Substitutions in a nanobody designed against CcmA

The target was the cell shape determination protein CcmA from Burkholderiales, possibly a single domain of it: MFKKLKLGQPSKDQQIDKTVIGQSAVVVGNIVSQDLVQLKGHVVGNIDVNGSPNAQLSVLSQAHVEGDINAQQAVVNGVVMGNIESNGRVELHAGADVKGNISYATMAIEHGAKLYGMMSNNNVEQH

The starting binder was a nanobody of 113 residues: DVQLQASGGGSVQAGGSLRLSCVASQNILNIITLGWYRQVPGSQRERVALIVKEVIYYAGSVEGRFTISRDNAKNSIYLQMNNLKPEDSAVYYCRAAGTQFYWGQGTQVTVSS

Here is the predicted structure of the unmutated complex.
Amino acid sequence: MFKKLKLGQPSKDQQIDKTVIGQSAVVVGNIVSQDLVQLKGHVVGNIDVNGSPNAQLSVLSQAHVEGDINAQQAVVNGVVMGNIESNGRVELHAGADVKGNISYATMAIEHGAKLYGMMSNNNVEQH
Amino acid sequence: DVQLQASGGGSVQAGGSLRLSCVASQNILNIITLGWYRQVPGSQRERVALIVKEVIYYAGSVEGRFTISRDNAKNSIYLQMNNLKPEDSAVYYCRAAGTQFYWGQGTQVTVSS
């Protein structure tokens, strides 16, 4: 039996996929994923992150998105210039600056978040 | 607030050239995304050419024919359009995006066959 090379390191074979767009990256085009997407850079295009329980878009504090977001869950701490549609949870953290409309099932807003647009609950008001 | 003034549209025969200009009312050095969009009636605006920080994007339909540039000293962006085709006919809009976004008034480009 082999010695267990770093026994607690099966994470490379059992990882949940995570896409990271780094701070220096620029994407012009659409992003489609069913897993975790973490944005630190700039995206000019639409983002669709749905289709699994793990689907979540995180827009980090230095990130800039110019386009529409459709995500199972969205956590925003950066700039979004476009609409956000979610059939689940949208969180606007203190650094969030959203210019567009937000559609959500549930929402949390931290003090300091900015929204220049309308919010609407999808079907059933759940807060 | 940044105001954008687009100009340089007009009518031209297929194969011709036009140069669009867009002048900003304020310094554009800190603007992250600058570029040109176009729209035909009944359609959504489509991206034509963008400068995102220092990265330049062209739509496939215009690559090799159009050139985007900026002049920070004049707070201006330009679109040089060569070898124009009838399908390039549209209203062209300049756009700036940073902490907020701004659209210029459109300028009509008409290319006759």
């Amino acid at each position: 039996m082999f010695k267990k090379l770093k026994l607690g390191q099966p994470s490379k074979d059992q990882q949940i996929d995570k896409t990271v767009i780094g701070q220096s990256a620029v994407v012009v085009g659409n992003i489609v994923s069913q897993d975790l997407v973490q944005l630190k850079g700039h995206v000019v295009g639409n983002i669709d992150v749905n289709g699994s329980p793990n689907a979540q878009l995180s827009v980090l504090s230095q990130a800039h998105v110019e386009g529409d977001i459709n995500a199972q869950q969205a956590v925003v701490n950066g700039v979004v210039m476009g609409n956000i549609e979610s059939n689940g949870r949208v969180e606007l953290h203190a650094g969030a600056d959203v210019k567009g409309n937000i559609s959500y099932a549930t929402m949390a807003i931290e003090h300091g978040a900015k929204l220049y647009g309308m919010m609407s609950n999808n079907n059933v008001e759940q807060h | 607030d940044v105001q954008l003034q687009a100009s340089g549209g007009g009518s031209v025969q297929a194969g011709g050239s036009l140069r669009l200009s867009c002048v900003a009312s304020q310094n554009i050095l800190n603007i992250i995304t600058l570029g040109w969009y176009r729209q035909v009636p009944g359609s959504q605006r489509e991206r034509v050419a963008l400068i995102v920080k220092e990265v330049i994007y062209y739509a496939g339909s215009v690559e090799g024919r159009f050139t985007i540039s900026r002049d920070n000293a004049k707070n201006s962006i330009y679109l040089q359009m060569n070898n124009l085709k009838p399908e390039d006919s549209a209203v062209y809009y300049c756009r700036a995006a940073g902490t907020q976004f701004y659209w210029g008034q459109g300028t009509q480009v008409t290319v006759s066959s």

The site lay mostly on the target's strands, which offered hydrophobic V26, V28, V44, V79 and M81, histidines H42 and H64, and charged E66, D97 and K99. Loops added G29, G45 and Q62.

All structures and changes in binding came from computation, and none was measured. Each mutant was compared with the parent sequence, the best design up to that point. Numbering runs sequentially along each chain, without an antibody scheme, and residues belong to the binder unless marked as the target's.

The first mutant, F101->S, replaced a CDR3 ring that rested on target M81. Predicted affinity was lower, and the complex could not be modelled reliably. A small polar serine probably covered the methionine poorly.

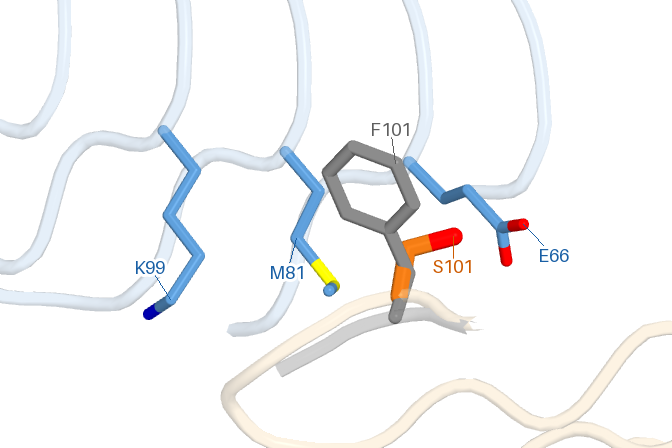
F101->S overlaid on the parent's pose near target E66, M81 and K99, with the old side chain gray, the new one orange and target residues blue. Throughout, dashed lines are the polar contacts of just the one model drawn; some don't hold up in repeat predictions, and the text doesn't count them.

Next came T33->V, L50->R, G98->P and Q100->R. The old residues made only light contacts: T33 with target V44 and E66, L50 with target V28 and V44, G98 with target H64 and M81, and Q100 with target M81 and K99. Together the substitutions lowered predicted affinity, leaving the binder's placement uncertain. A charged arginine beside valines was one plausible cost.

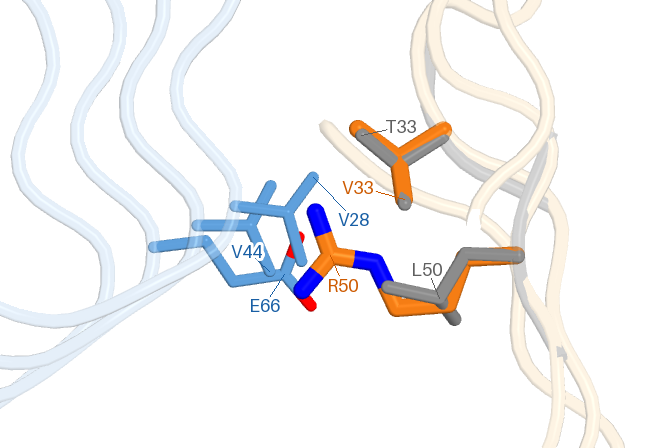
L50->R and T33->V overlaid on the parent's pose, with target V28, V44 and E66.

T99->A and Q100->Y altered neighbors in CDR3. T99 made a backbone hydrogen bond to target K99, while Q100 grazed target M81 and K99. Predicted affinity fell, and no dependable structure emerged. Backbone bonds can survive a side-chain change, so the old contacts offered no clear explanation.

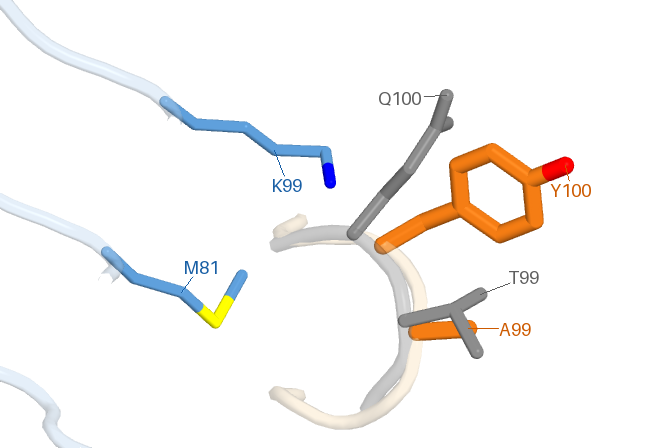
T99->A and Q100->Y overlaid on the parent's pose, with target M81 and K99.

In CDR2, K53->R exchanged a lysine lying against target H42 for another positive residue. The mutant had lower predicted affinity and no settled binding position. Keeping the charge was apparently not enough in this background.

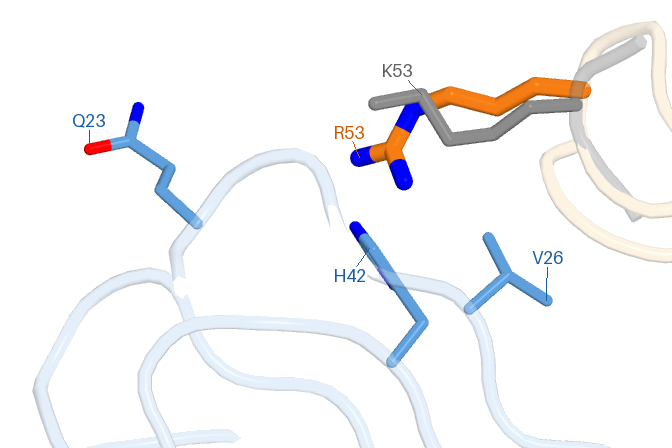
K53->R overlaid on the parent's pose, with target Q23, V26 and H42.

K53->L and F101->Y changed the residues leaning on target H42 and M81, respectively. Affinity was predicted to be lower, with the docking left in doubt. Either the lost charge or the added hydroxyl could have contributed.

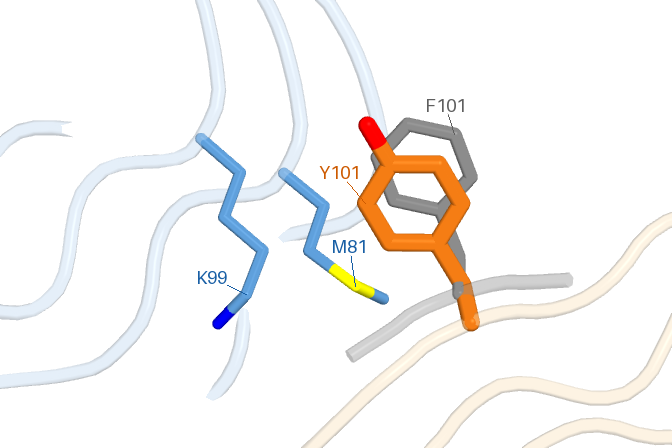
F101->Y with target M81 and K99.

Another mutant combined V52->L, K53->R, T99->E and F101->D. V52 sat against target V26 and V44, and the others met target H42, K99 and M81, respectively. Predicted affinity dropped, and the model gave no trustworthy complex. Aspartate seemed a poor partner for methionine, though its effect was not isolated.

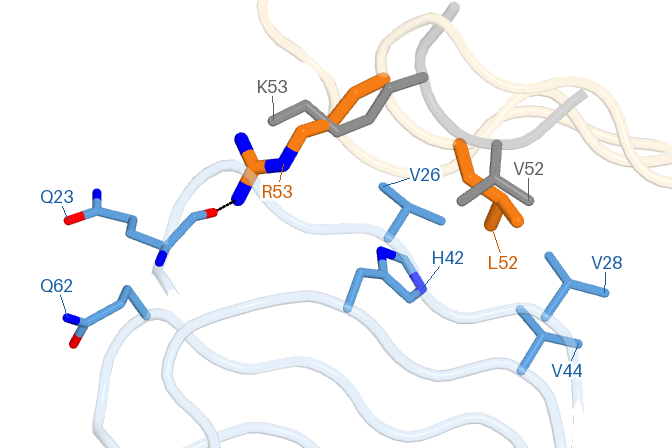
V52->L and K53->R with target Q23, V26, V28, H42, V44 and Q62.

A97->Y enlarged a CDR3 alanine that just reached target E66. This single substitution lowered predicted affinity and left the arrangement unresolved. There may have been too little room for a ring.

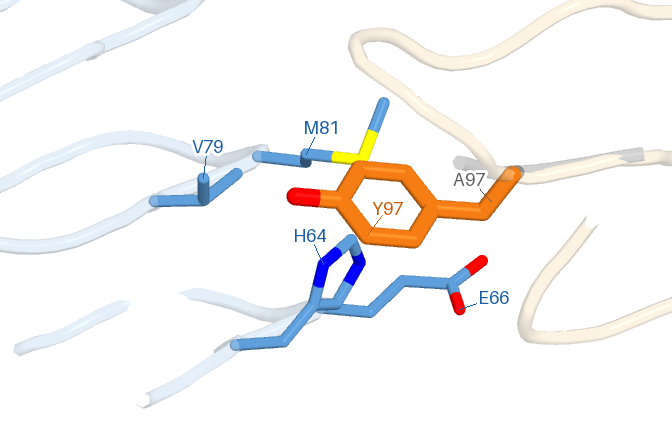
A97->Y overlaid on the parent's pose, with target H64, E66, V79 and M81.

L50->Y was paired with F101->I. L50 brushed target V28 and V44, and F101 covered target M81. The pair had lower predicted affinity and could not be placed with confidence. Both new residues could make hydrophobic contacts, so shape may have mattered more than greasiness.

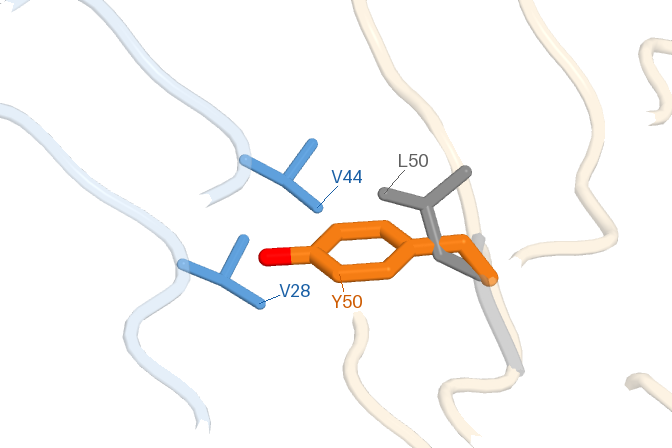
L50->Y overlaid on the parent's pose, with target V28 and V44.

L29->S changed a CDR1 residue with no lasting target contact, and Y57->D changed a CDR2 ring resting on target V28. Predicted affinity declined, with no reliable bound structure. Trading a ring for a charge beside valine was the likelier cause.

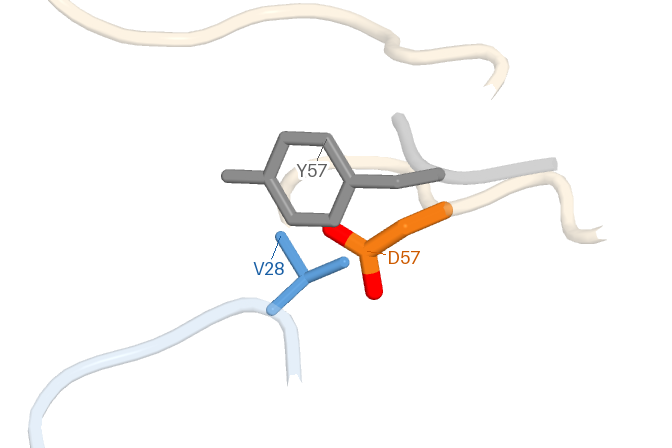
Y57->D with target V28.

Y57->D was also tried with V52->A, G98->Q and Q100->G. Y57 and V52 covered target V28, V26 and V44, while G98 and Q100 skimmed target M81 and its neighbors. The result was lower predicted affinity and an uncertain complex. Less hydrophobic cover for the valines may have been responsible.

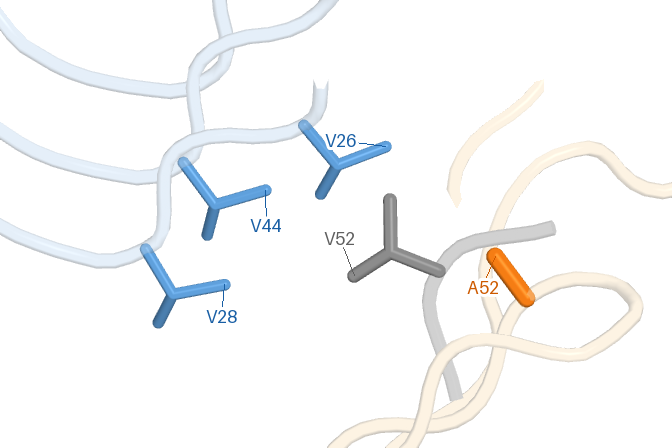
V52->A overlaid on the parent's pose, with target V26, V28 and V44.

I32->E and R95->H replaced a CDR1 isoleucine against target H42 and a CDR3 arginine in a salt bridge with target E66. Predicted affinity was lower, and the binder found no definite position. Histidine, shorter and mostly neutral, would probably not sustain that bridge.

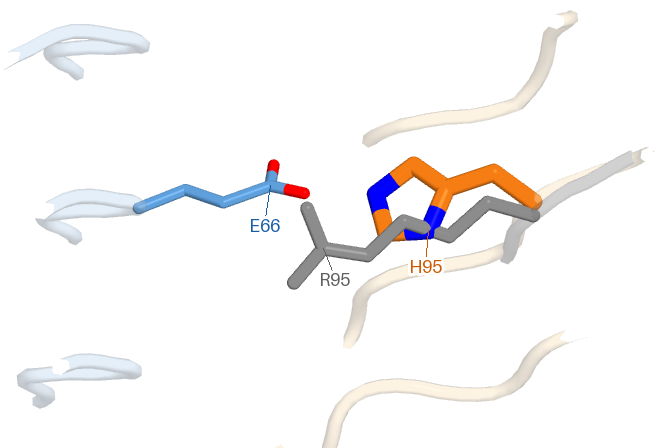
R95->H overlaid on the parent's pose, with target E66.

I32->P, K53->R, T99->N and Q100->T came together. I32 and K53 lay against target H42, T99 had its backbone bond to target K99, and Q100 grazed target M81 and K99. Predicted affinity rose, and this mutant became the parent sequence. P32 and R53 lightly met target H42 and H64, with R53 also reaching target Q62, while N99 and T100 kept their predecessors' contacts. These contacts did not explain the gain. Since K53->R alone had lowered predicted affinity, its companions evidently mattered.

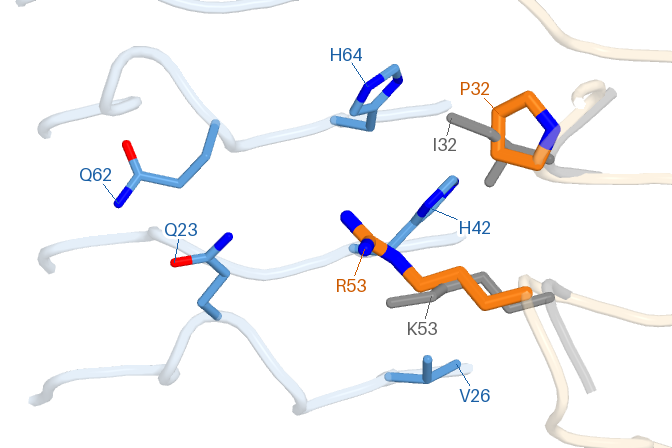
K53->R and I32->P with target Q23, V26, H42, Q62 and H64.

F101->P removed the phenyl ring, which now lay against target E66 as well as M81. Predicted affinity was higher, so the proline was carried forward. P101 still rested on target M81, and A97 now did too. Proline's compact, rigid ring may have shaped CDR3 to fit the methionine, which serine could not have done in the same way.

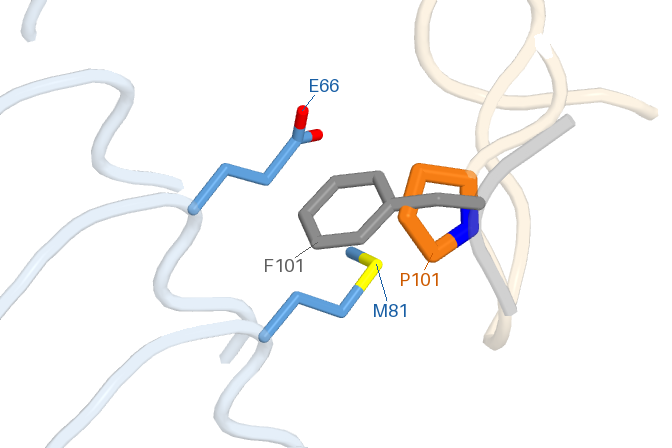
F101->P with target E66 and M81.

Y57->W and G98->N changed the ring on target V28 and the glycine just touching target H64 and M81. The pair raised predicted affinity and gave the new parent sequence. W57 stayed on target V28, and N98 added a faint contact with target V79. A broader ring may have covered the valine better, but neither substitution was tested alone.

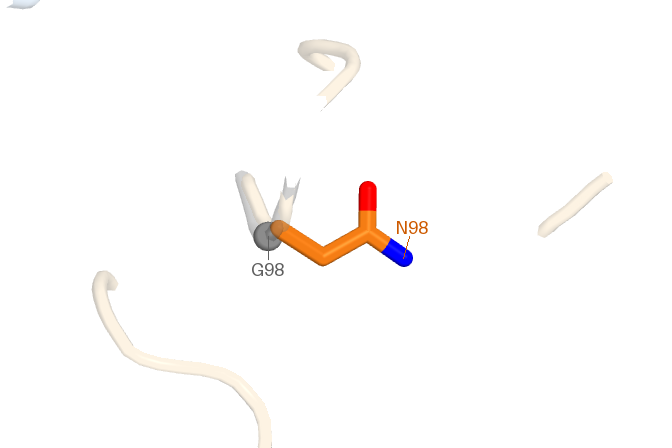
G98->N, with no target residue near enough to be drawn.

P32->N, V52->Y and R53->S followed. By now P32 leaned on target H64, V52 on target V26 and H42, and R53 was hydrogen-bonded to target H42. Predicted affinity was far lower, and no credible complex remained. Crowding by tyrosine, loss of the arginine's bond or a looser CDR1 could each have contributed.

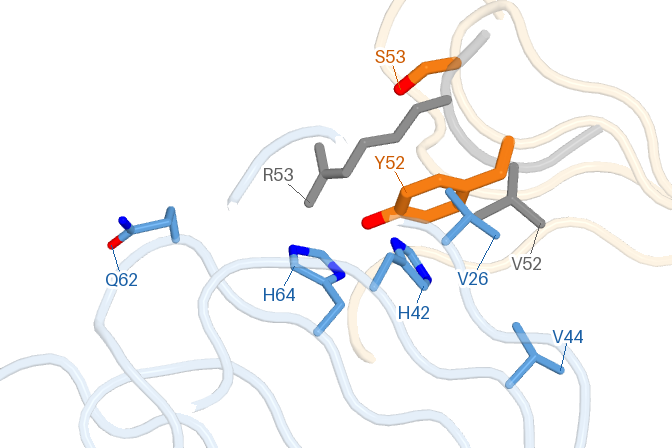
V52->Y and R53->S overlaid on the parent's pose, with target V26, H42, V44, Q62 and H64.

L29->S and I31->F, at CDR1 positions without steady target contacts, were combined with V55->F, where valine met target V26. This mutant had higher predicted affinity and became the parent sequence. F55 lay on target V26, now joined by R53, and N99 settled against target V79. S29 and F31 still made no stable contact. Fuller burial of the target's V26 was a plausible reason, although indirect effects from CDR1 could not be excluded.

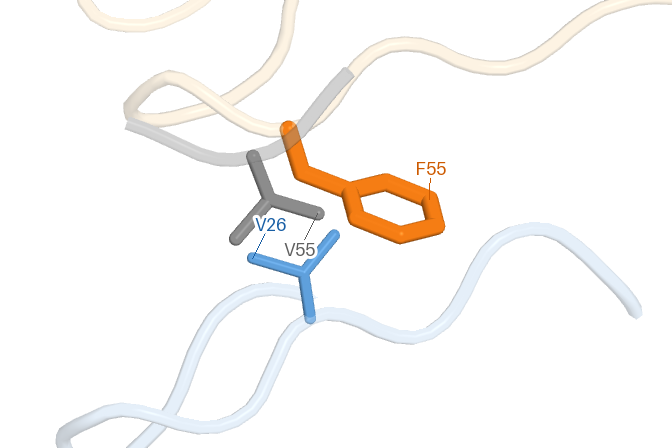
V55->F with target V26.

R53->K, W57->Y and P101->Y affected an arginine touching target V26 and hydrogen-bonded to target H42, a tryptophan on target V28, and a proline on target M81. Predicted affinity fell sharply. K53 leaned on target H42 and bonded to the backbone of target Q23, and Y57 stayed on target V28. Y101 touched target E66 and M81 and bonded to the latter's backbone. However, L50 lost its hold on target V28, and A97 on target M81. The new hydrogen bonds apparently did not make up for the interactions lost.

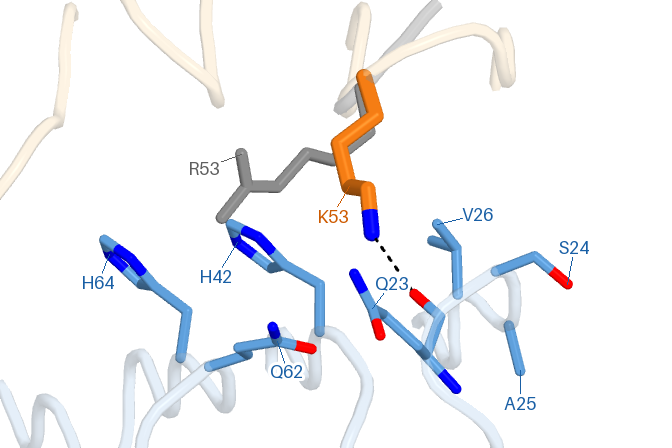
R53->K with target Q23, S24, A25, V26, H42, Q62 and H64.

T33->N, R53->K, R95->K and N99->F all changed polar contacts. T33 was hydrogen-bonded to target H42 and E66, R53 to target H42, and R95 formed the salt bridge with target E66. N99 touched target V79 and bonded to target D97 and, through the backbone, K99. Predicted affinity was much lower, with the complex poorly defined. Phenylalanine's side chain cannot make such hydrogen bonds, and the other replacements probably disturbed their geometry.

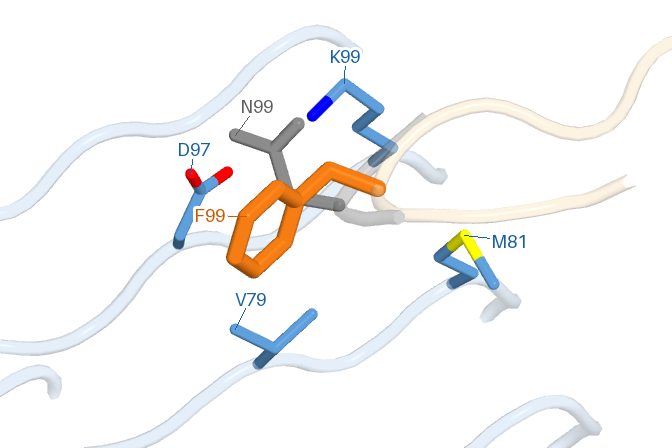
N99->F with target V79, M81, D97 and K99.

The best design was therefore the one that had gained L29->S, I31->F and V55->F on top of I32->P, K53->R, T99->N, Q100->T, F101->P, Y57->W and G98->N. Its predicted affinity was far higher than the starting binder's, and its interface was modelled with confidence.

Its sequence was: DVQLQASGGGSVQAGGSLRLSCVASQNISNFPTLGWYRQVPGSQRERVALIVREFIWYAGSVEGRFTISRDNAKNSIYLQMNNLKPEDSAVYYCRAANNTPYWGQGTQVTVSS

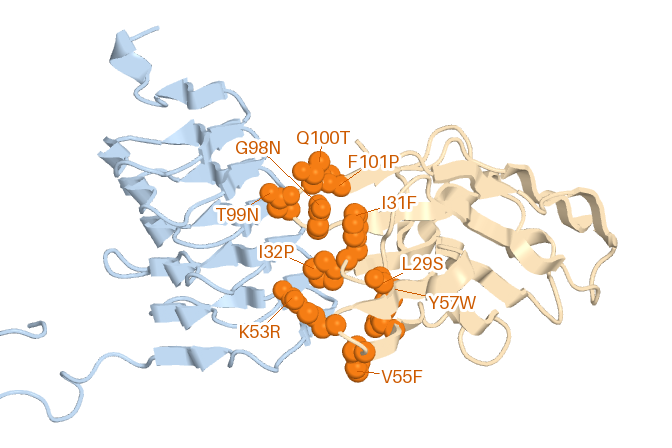
The whole final complex, with the target pale blue, the binder pale orange and side chains that differ from the start as orange spheres.

The predictions favored hydrophobic cover for the target's V26, V28 and V44, supplied by L50, V52 and the aromatic F55 and W57, with framework R47 also against target V28. At target M81 they favored compact residues, A97 and P101. Around these patches they favored well-placed polar groups: T33 bonding to target H42 and E66, R53 to target H42, R95 pairing with target E66, N99 bonding to target D97 and K99, and T100 to target K99.

The predictions argued against a bulky ring at 97, serine at 101 and, less certainly because other substitutions came along, charges at 50, 57 or 101 and replacements of T33, V52 or R95. Arginine at 53 was favored only in company, so even a conservative substitution had to be judged in its surrounding sequence.